The starting design is a nanobody directed against a four-helix bundle protein from a Kofleriaceae bacterium, possibly one domain of a larger protein. All structures and effects on binding described here are computed, not measured. Residues are numbered sequentially along each chain, not by an antibody scheme.

Target: MFHAQTIAHEFVAAVRPVIAAVKPQDGNLADQLKRASTSASLNLAEGNRRAGRDRVARFRIASGECGEAVDALRLAVGFGYVADGAIADALGLGDRLGAMLWRLTHPRP

Starting nanobody: EVQLVESGGGLVQAGESLRLSCAASGSTSRIFIMGWYRQPPGKQREGVAAISRTGLTEYAESVKGRFAISKANAKNTVYLQMNSLRPEDTAVYYCKVENPWDDYWGQGTQVTVSS

Folding the sequences together gives this model.
């Protein structure tokens, strides 16, 4: 998918300030958000280096990690650690990345 | 909210160069990716090059080593340097800018490469 790796890097960059805001309030959630967002980007990069079913398997892992990161962002608001506005950019980028990963795992005929 | 002005297209011979530019104006503070897409005659629009706010670049495999994307941050302007042009590069080239929730497209500029 064209420029998916660039979107993944911008997603991680948008997630970073949320991690910083959450960490003093809930270290476990901050760690989960960091692990999931990082893993989404790294598995996308790894999938790009592979072929066949292993390629798709890596993209599926990246897709799951992207979803987990988005869920963790929403939980940060739900627990009151950050306001809705604090996650808006990260949610937009996460939605874009998720859509790209969906297409990479569901190729068109 | 974002307006795009493209320039630099035209007719050239194979092996020659062109430089496209695209200036963004309006609500530009949230733009995180600027890039170029192209639509060859009778084909689907395809990605060509993209550059992020922090300077990361990606290229379509067919243009790597021949095309270079760059930007002037202060001007919100993206450039595509197209070297060693081939007839298969003939297409309408579109500027695209992205913010987290919205995409904006330019009007397109024709590039025609004759053999």
């Amino acid at each position: 998918m064209f420029h998916a790796q660039t979107i993944a890097h911008e997603f991680v960059a948008a997630v970073r300030p949320v991690i910083a805001a959450v960490k003093p309030q809930d270290g476990n959630l901050a760690d989960q958000l960091k692990r999931a967002s990082t893993s989404a980007s790294l598995n996308l990069a790894e999938g790009n280096r592979r072929a066949g079913r292993d390629r798709v398997a890596r993209f599926r892992i990246a897709s799951g990690e992207c979803g987990e990161a988005v869920d963790a962002l929403r939980l940060a608001v739900g627990f009151g650690y950050v306001a809705d506005g604090a996650i808006a950019d990260a949610l937009g980028l996460g939605d874009r990345l998720g859509a790209m990963l969906w297409r990479l795992t569901h190729p068109r005929p | 909210e974002v307006q795009l002005v493209e320039s630099g297209g035209g007719l050239v011979q194979a092996g020659e160069s062109l430089r496209l530019s695209c200036a963004a104006s309006g609500s530009t503070s949230r733009i995180f990716i600027m890039g170029w897409y192209r639509q060859p005659p009778g084909k689907q629009r395809e990605g060509v090059a993209a550059i992020s706010r922090t300077g990361l670049t990606e290229y379509a495999e067919s243009v790597k080593g021949r095309f270079a994307i760059s930007k002037a941050n202060a001007k919100n302007t993206v450039y595509l340097q197209m070297n060693s042009l081939r007839p298969e590069d003939t297409a309408v080239y579109y500027c695209k800018v992205e913010n987290p929730w919205d995409d904006y497209w330019g009007q397109g500029t024709q590039v025609t490469v004759s053999s």

The nanobody covers two stretches of the target. Its I33 (CDR1), framework Y37 and CDR2 face the N-terminal loop and helix, from target F2 to E10. Its R30 and F32 (CDR1) and most of the CDR3 contacts lie along a second helix, from target A88 to R96, with R96 held by salt bridges and backbone hydrogen bonds.

## Mutant 1: F32L and D103P

In CDR1, F32 rests against target L93, and in CDR3, D103 forms a salt bridge with target R96. With F32L and D103P, predicted binding is much weaker. The mutant cannot be placed reliably on the target. Proline removes a charge and restricts the backbone, while leucine offers less surface than phenylalanine, so either could be responsible.

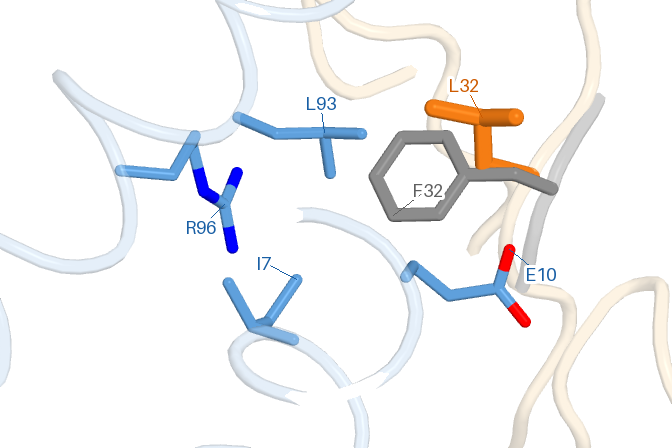
F32L is shown near target I7, E10, L93 and R96, with the old side chain gray, the new one orange and target residues blue. Only one of the repeated predictions is pictured each time, with dashes for its possible hydrogen bonds; the text goes by what most predictions agree on, which may be fewer bonds.

## Mutant 2: I33V and E98R

I33V shortens a CDR1 side chain lying against target H3, T6 and I7. E98R reverses the charge of a CDR3 residue that hydrogen-bonds to target H3 and pairs with R96. Predicted affinity is far lower, and no dependable binding arrangement emerges. Repulsion between the new arginine and target R96 is plausible, although lost packing at position 33 may contribute.

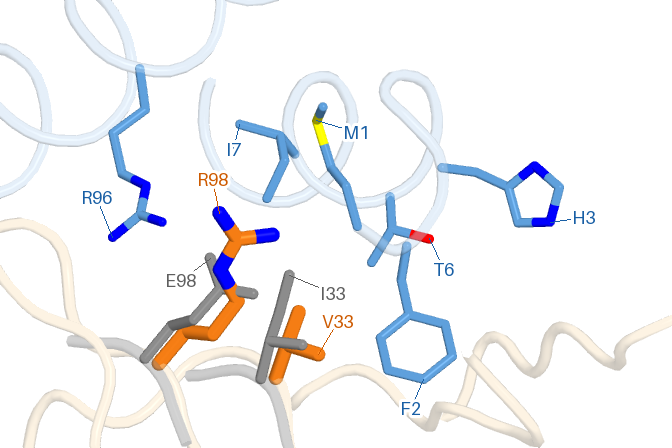
I33V and E98R are shown with target F2, H3, T6, I7 and R96.

## Mutant 3: L56F

L56F enlarges a CDR2 residue that touches only target H9. The change is predicted to be neutral. The ring extends to target Q5 and T6, and the backbone of binder T54 gains a hydrogen bond to target E10, but these extra contacts bring no clear advantage. The starting design is kept.

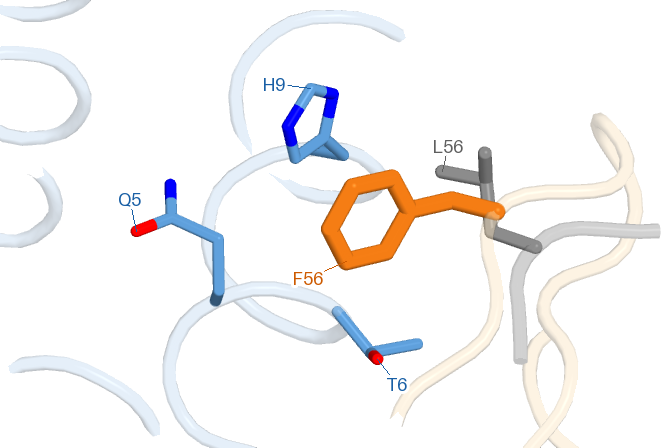
L56F is shown with target Q5, T6 and H9.

## Mutant 4: L56F and T57I

The same change beside target H9 is combined with T57I, at a CDR2 position with no consistent target contact. This mutant is predicted to bind better and becomes the best design so far, so both changes are carried forward.

F56 again covers target Q5, T6 and H9, and binder T54 now also lies against target E10. Comparison with mutant 3 points to T57I as the deciding change when F56 is present. Since I57 also stays clear of the target, its effect is probably indirect, perhaps through the conformation of CDR2.

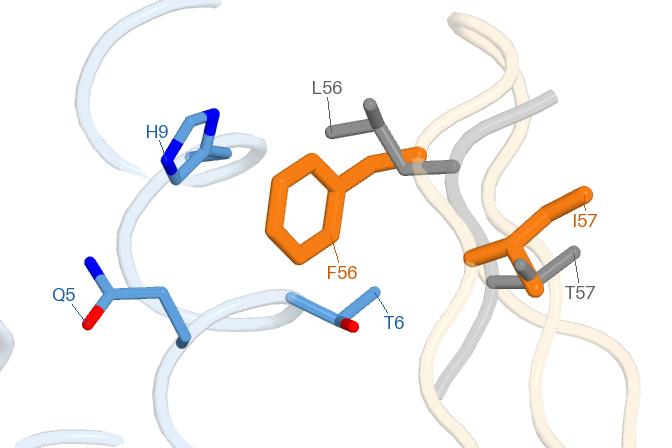
L56F and T57I are shown with target Q5, T6 and H9.

## Mutant 5: T54S and F56S

Two CDR2 residues become serine: T54, which touches and hydrogen-bonds to target E10, and F56, which spans target Q5, T6 and H9. Predicted binding is weaker than for the best design so far. S54 keeps the hydrogen bonds but not the packing, and S56 offers only a hydrogen bond to target H9. The small polar side chains probably leave too little surface buried.

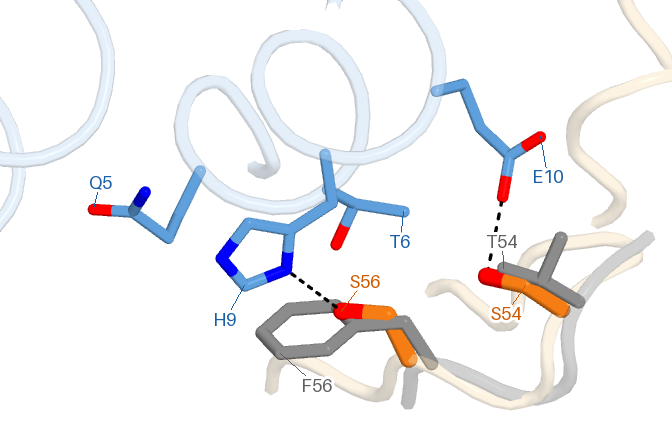
T54S and F56S are shown with target Q5, T6, H9 and E10.

## Mutant 6: A50Y and E58T

In CDR2, A50 sits against target F2 and H3, while E58 hydrogen-bonds to the backbone of target Q5 and T6 and to the T6 side chain. Replacing them through A50Y and E58T is computed to be unfavorable. The nanobody shifts to a different pose, with Y50 contacting target G92 and R96 and T58 only grazing G92. Tyrosine may be too bulky for the original site, and threonine too short to replace the glutamate's hydrogen bonds.

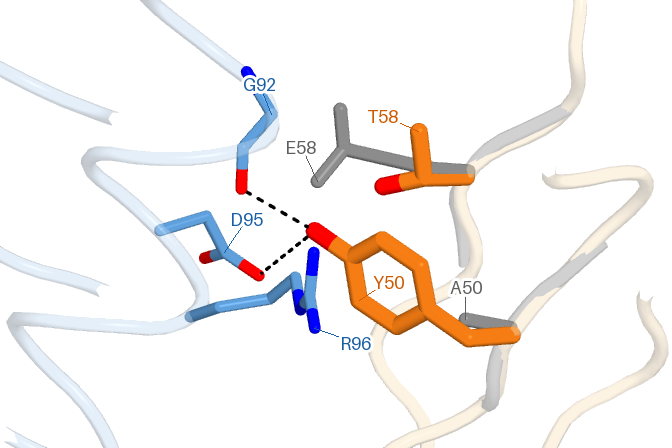
A50Y and E58T are shown with target G92, D95 and R96, with the earlier binder laid onto the mutant's pose.

## Mutant 7: R53S and F56L

R53S alters a CDR2 residue that only brushes target E10, and F56L removes the ring over target Q5, T6 and H9. The pair is predicted to be strongly deleterious. S53 hydrogen-bonds to target E10, but L56 no longer reaches Q5, and binder F32 trades contact with target D89 for I7. Leucine and phenylalanine performed alike at position 56 in the starting design, so losing a positive charge near E10 may matter. The contacts do not explain the size of the effect.

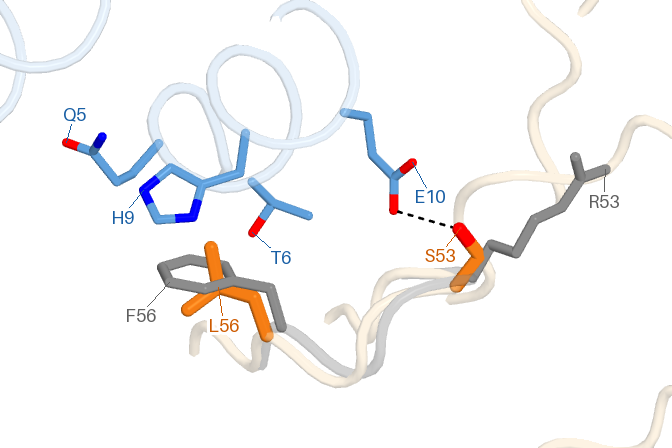
R53S and F56L are shown with target Q5, T6, H9 and E10.

## Mutant 8: F56Y and E98M

F56Y adds a hydroxyl to the ring over target Q5, T6 and H9, and E98M removes the carboxylate linking target H3 and R96. Predicted affinity is lower. Y56 keeps the same partners, whereas M98 merely lies against R96. Target H3 gains contacts with binder Y37 and E58 but loses those with I33 and A50. The missing salt bridge and this rearrangement are the likelier cause, though neither change is tested alone.

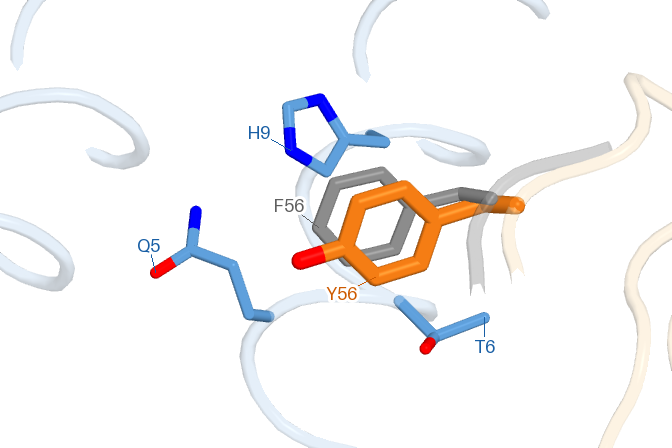
F56Y is shown with target Q5, T6 and H9.

## Mutant 9: A50I and Y59H

A50I enlarges the CDR2 residue against target F2 and H3, and Y59H replaces one at the fringe of F2. Predicted binding is essentially unchanged, and neither change is kept. I50 additionally reaches target T6, while H59 remains peripheral. Binder I33 loses contact with target H3 and binder E58 rearranges its hydrogen bonds, so gains and losses may cancel.

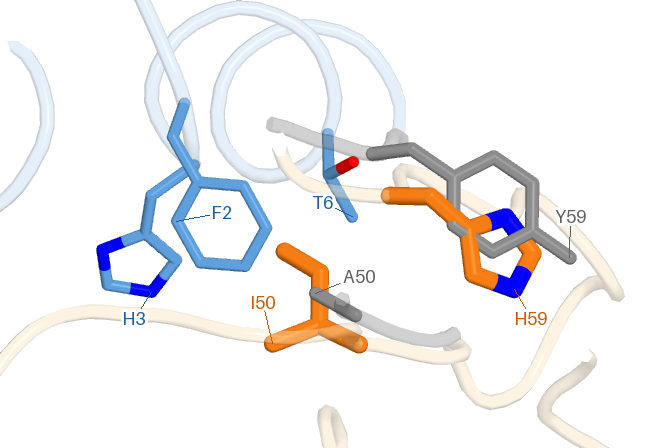
A50I and Y59H are shown with target F2, H3 and T6.

## Mutant 10: F32R

In the best design so far, F32 of CDR1 touches target E10, D89 and L93. F32R is predicted to be beneficial and is carried forward.

The arginine still lies against target E10 and L93 and now forms salt bridges with both E10 and D89, linking the two helices. Binder P100 also gains contact with target L93. Arginine probably suits this site because its aliphatic stem covers the leucine while its charged tip complements two acids that phenylalanine could only touch.

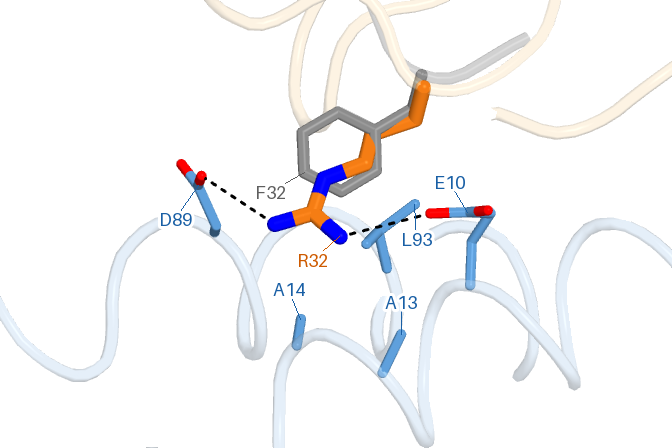
F32R is shown with target E10, A13, A14, D89 and L93.

## Mutant 11: R32W and F56L

R32W replaces the arginine bridging target E10 and D89, and F56L shrinks the residue over target Q5, T6 and H9. The mutant is predicted to bind much worse. W32 touches target D89 and L93 but forms no salt bridge, and L56 loses Q5. Binder R53 pairs with target E10 instead, while binder W101 loses its hydrogen bond to target A88. The result fits a preference for positive charge at position 32, although F56L may share responsibility.

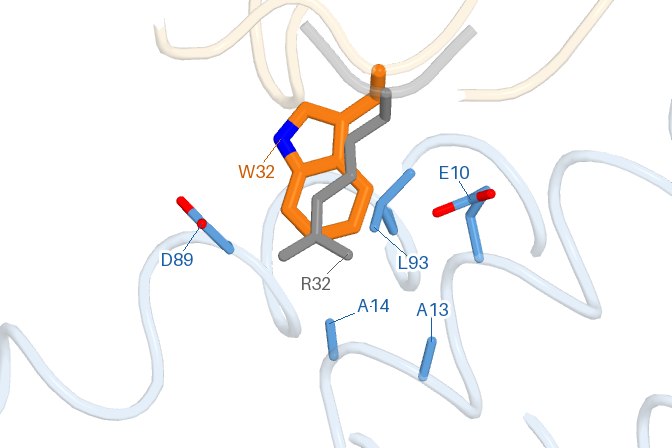
R32W is shown with target E10, A13, A14, D89 and L93.

## Mutant 12: T54N

T54 in CDR2 hydrogen-bonds to target E10 through both its backbone and its side chain. T54N leaves predicted affinity about the same and is not adopted. Only the backbone bond remains, suggesting that the side-chain bond adds little when binder R32 and S52 also engage E10.

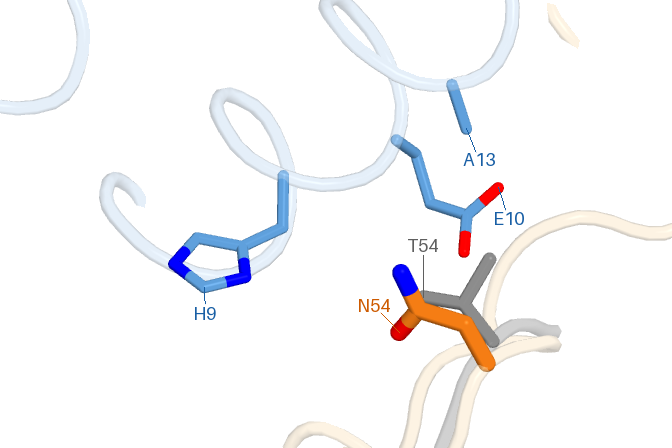
T54N is shown with target H9, E10 and A13.

## Mutant 13: I33L and P100G

I33 touches target H3, T6, I7 and E10, while P100 in CDR3 lies along target D89, G92 and L93. Together, I33L and P100G are computed to be highly unfavorable. L33 loses target H3, and G100 keeps only its backbone hydrogen bond to target R96. New contacts from binder R32 and W101 do not compensate. Lost packing on both sides of the site and a more flexible CDR3 are plausible causes.

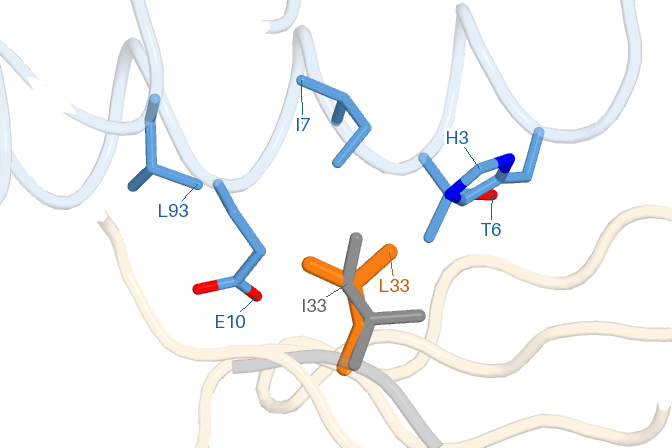
I33L is shown with target H3, T6, I7, E10 and L93.

## Mutant 14: R32Y and E98T

R32Y removes the charge paired with target E10 and D89, and E98T removes the one between target H3 and R96. Predicted affinity is much lower. Y32 hydrogen-bonds to target D89 and touches L93, while T98 only rests against R96. Neutral contacts apparently cannot replace the salt bridges, though the share of each position is unresolved.

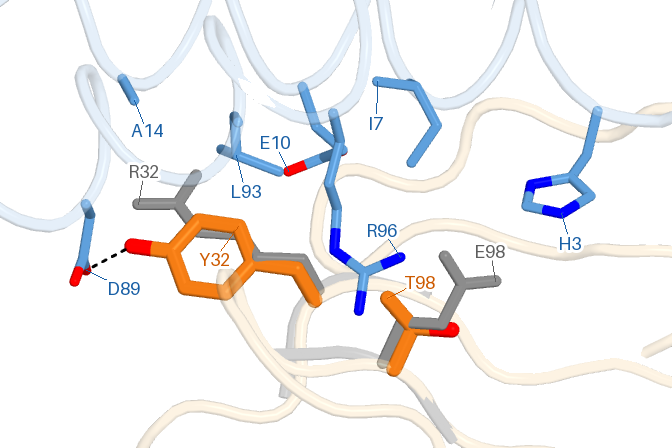
R32Y and E98T are shown with target H3, I7, E10, A14, D89, L93 and R96.

## Mutant 15: I33Y and S52A

I33Y puts a large ring where isoleucine meets target H3, T6, I7 and E10. S52A removes a CDR2 hydroxyl that hydrogen-bonds to target E10. These changes are predicted to be severely deleterious, and the mutant has no well-defined position on the target. Crowding at position 33, the missing hydroxyl or both could account for this.

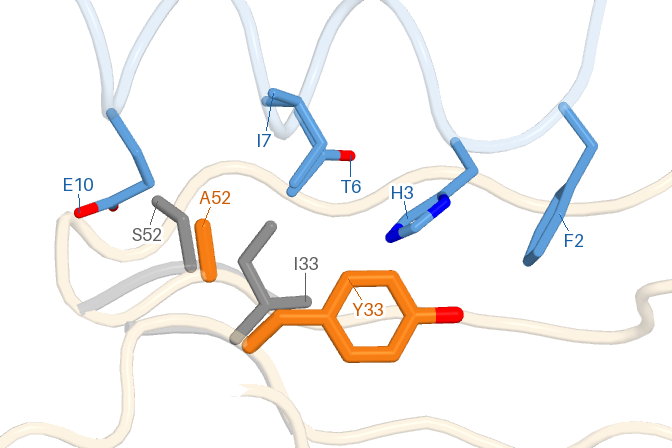
I33Y and S52A are shown with target F2, H3, T6, I7 and E10.

## Mutant 16: S52Y and E98D

S52Y enlarges the serine bonded to target E10, and E98D shortens the acid that reaches target H3 and R96. The mutant is predicted to bind far worse, and its placement is uncertain. Tyrosine may not fit so close to the helix, and aspartate, despite keeping the charge, may fall short of the glutamate's partners.

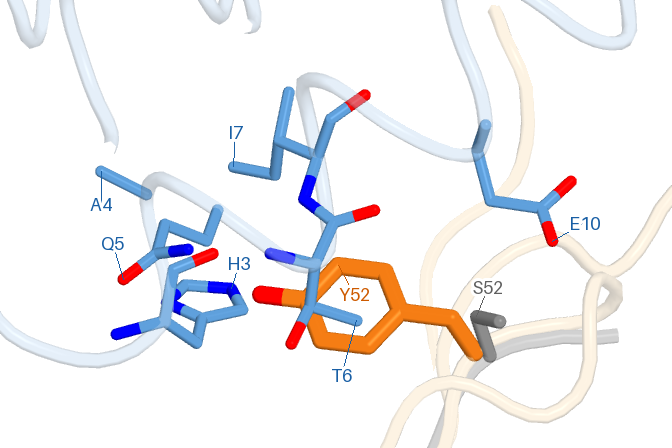
S52Y is shown with target H3, A4, Q5, T6, I7 and E10, with the mutant laid onto the earlier design's pose.

## Mutant 17: F56H and N99M

F56H makes the ring over target Q5, T6 and H9 polar. N99M alters a CDR3 residue that contacts target R96 through its backbone. Predicted binding is stronger, and both changes are kept.

H56 preserves the ring's contacts and adds a hydrogen bond to target T6, while M99 retains the backbone bond. Binder R32 also gains contact with target A14, and W101 with target D95. Histidine plausibly suits this polar patch, but an indirect effect of M99 on CDR3 cannot be excluded.

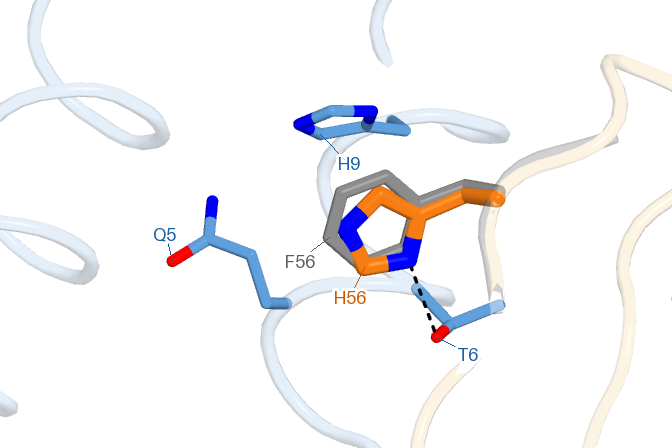
F56H is shown with target Q5, T6 and H9.

## The final design and what the target favors

Mutant 17 is the best design overall. It differs from the start by F32R, L56H, T57I and N99M, has a confidently modelled interface, and is predicted to bind much better.

Final nanobody: EVQLVESGGGLVQAGESLRLSCAASGSTSRIRIMGWYRQPPGKQREGVAAISRTGHIEYAESVKGRFAISKANAKNTVYLQMNSLRPEDTAVYYCKVEMPWDDYWGQGTQVTVSS

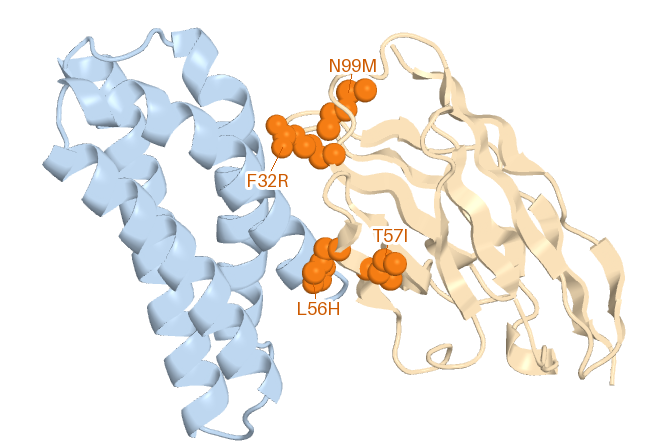
The whole final complex is shown with the target pale blue, the binder pale orange and the side chains that differ from the start as orange spheres.

The predictions favor a binder that spans both helices and complements their charges. The clearest preference is for arginine at binder position 32, between target E10 and D89 and over L93. Target R96 is met by binder E98 and D103 and by the CDR3 backbone, with P100 and W101 lying along the same helix. At the target's N-terminal end, the favored arrangement has binder I33 against H3, T6 and I7, a small hydroxyl at 52 for E10, and E58 bonded to the Q5 and T6 backbone. The best design pairs a hydrogen-bonding ring at 56 with methionine at 99, and isoleucine at 57 appears to help indirectly. Position 54 tolerates asparagine, and position 50 tolerates isoleucine alongside Y59H.

The predictions argue against aromatic residues in place of R32, tyrosine at 33, 50 or 52, shrinking the ring at 56 once I57 is present, and replacing I33, R53, E58, E98, P100 or D103. These cautions come from paired changes, so they mark risky positions without establishing the cost of each one.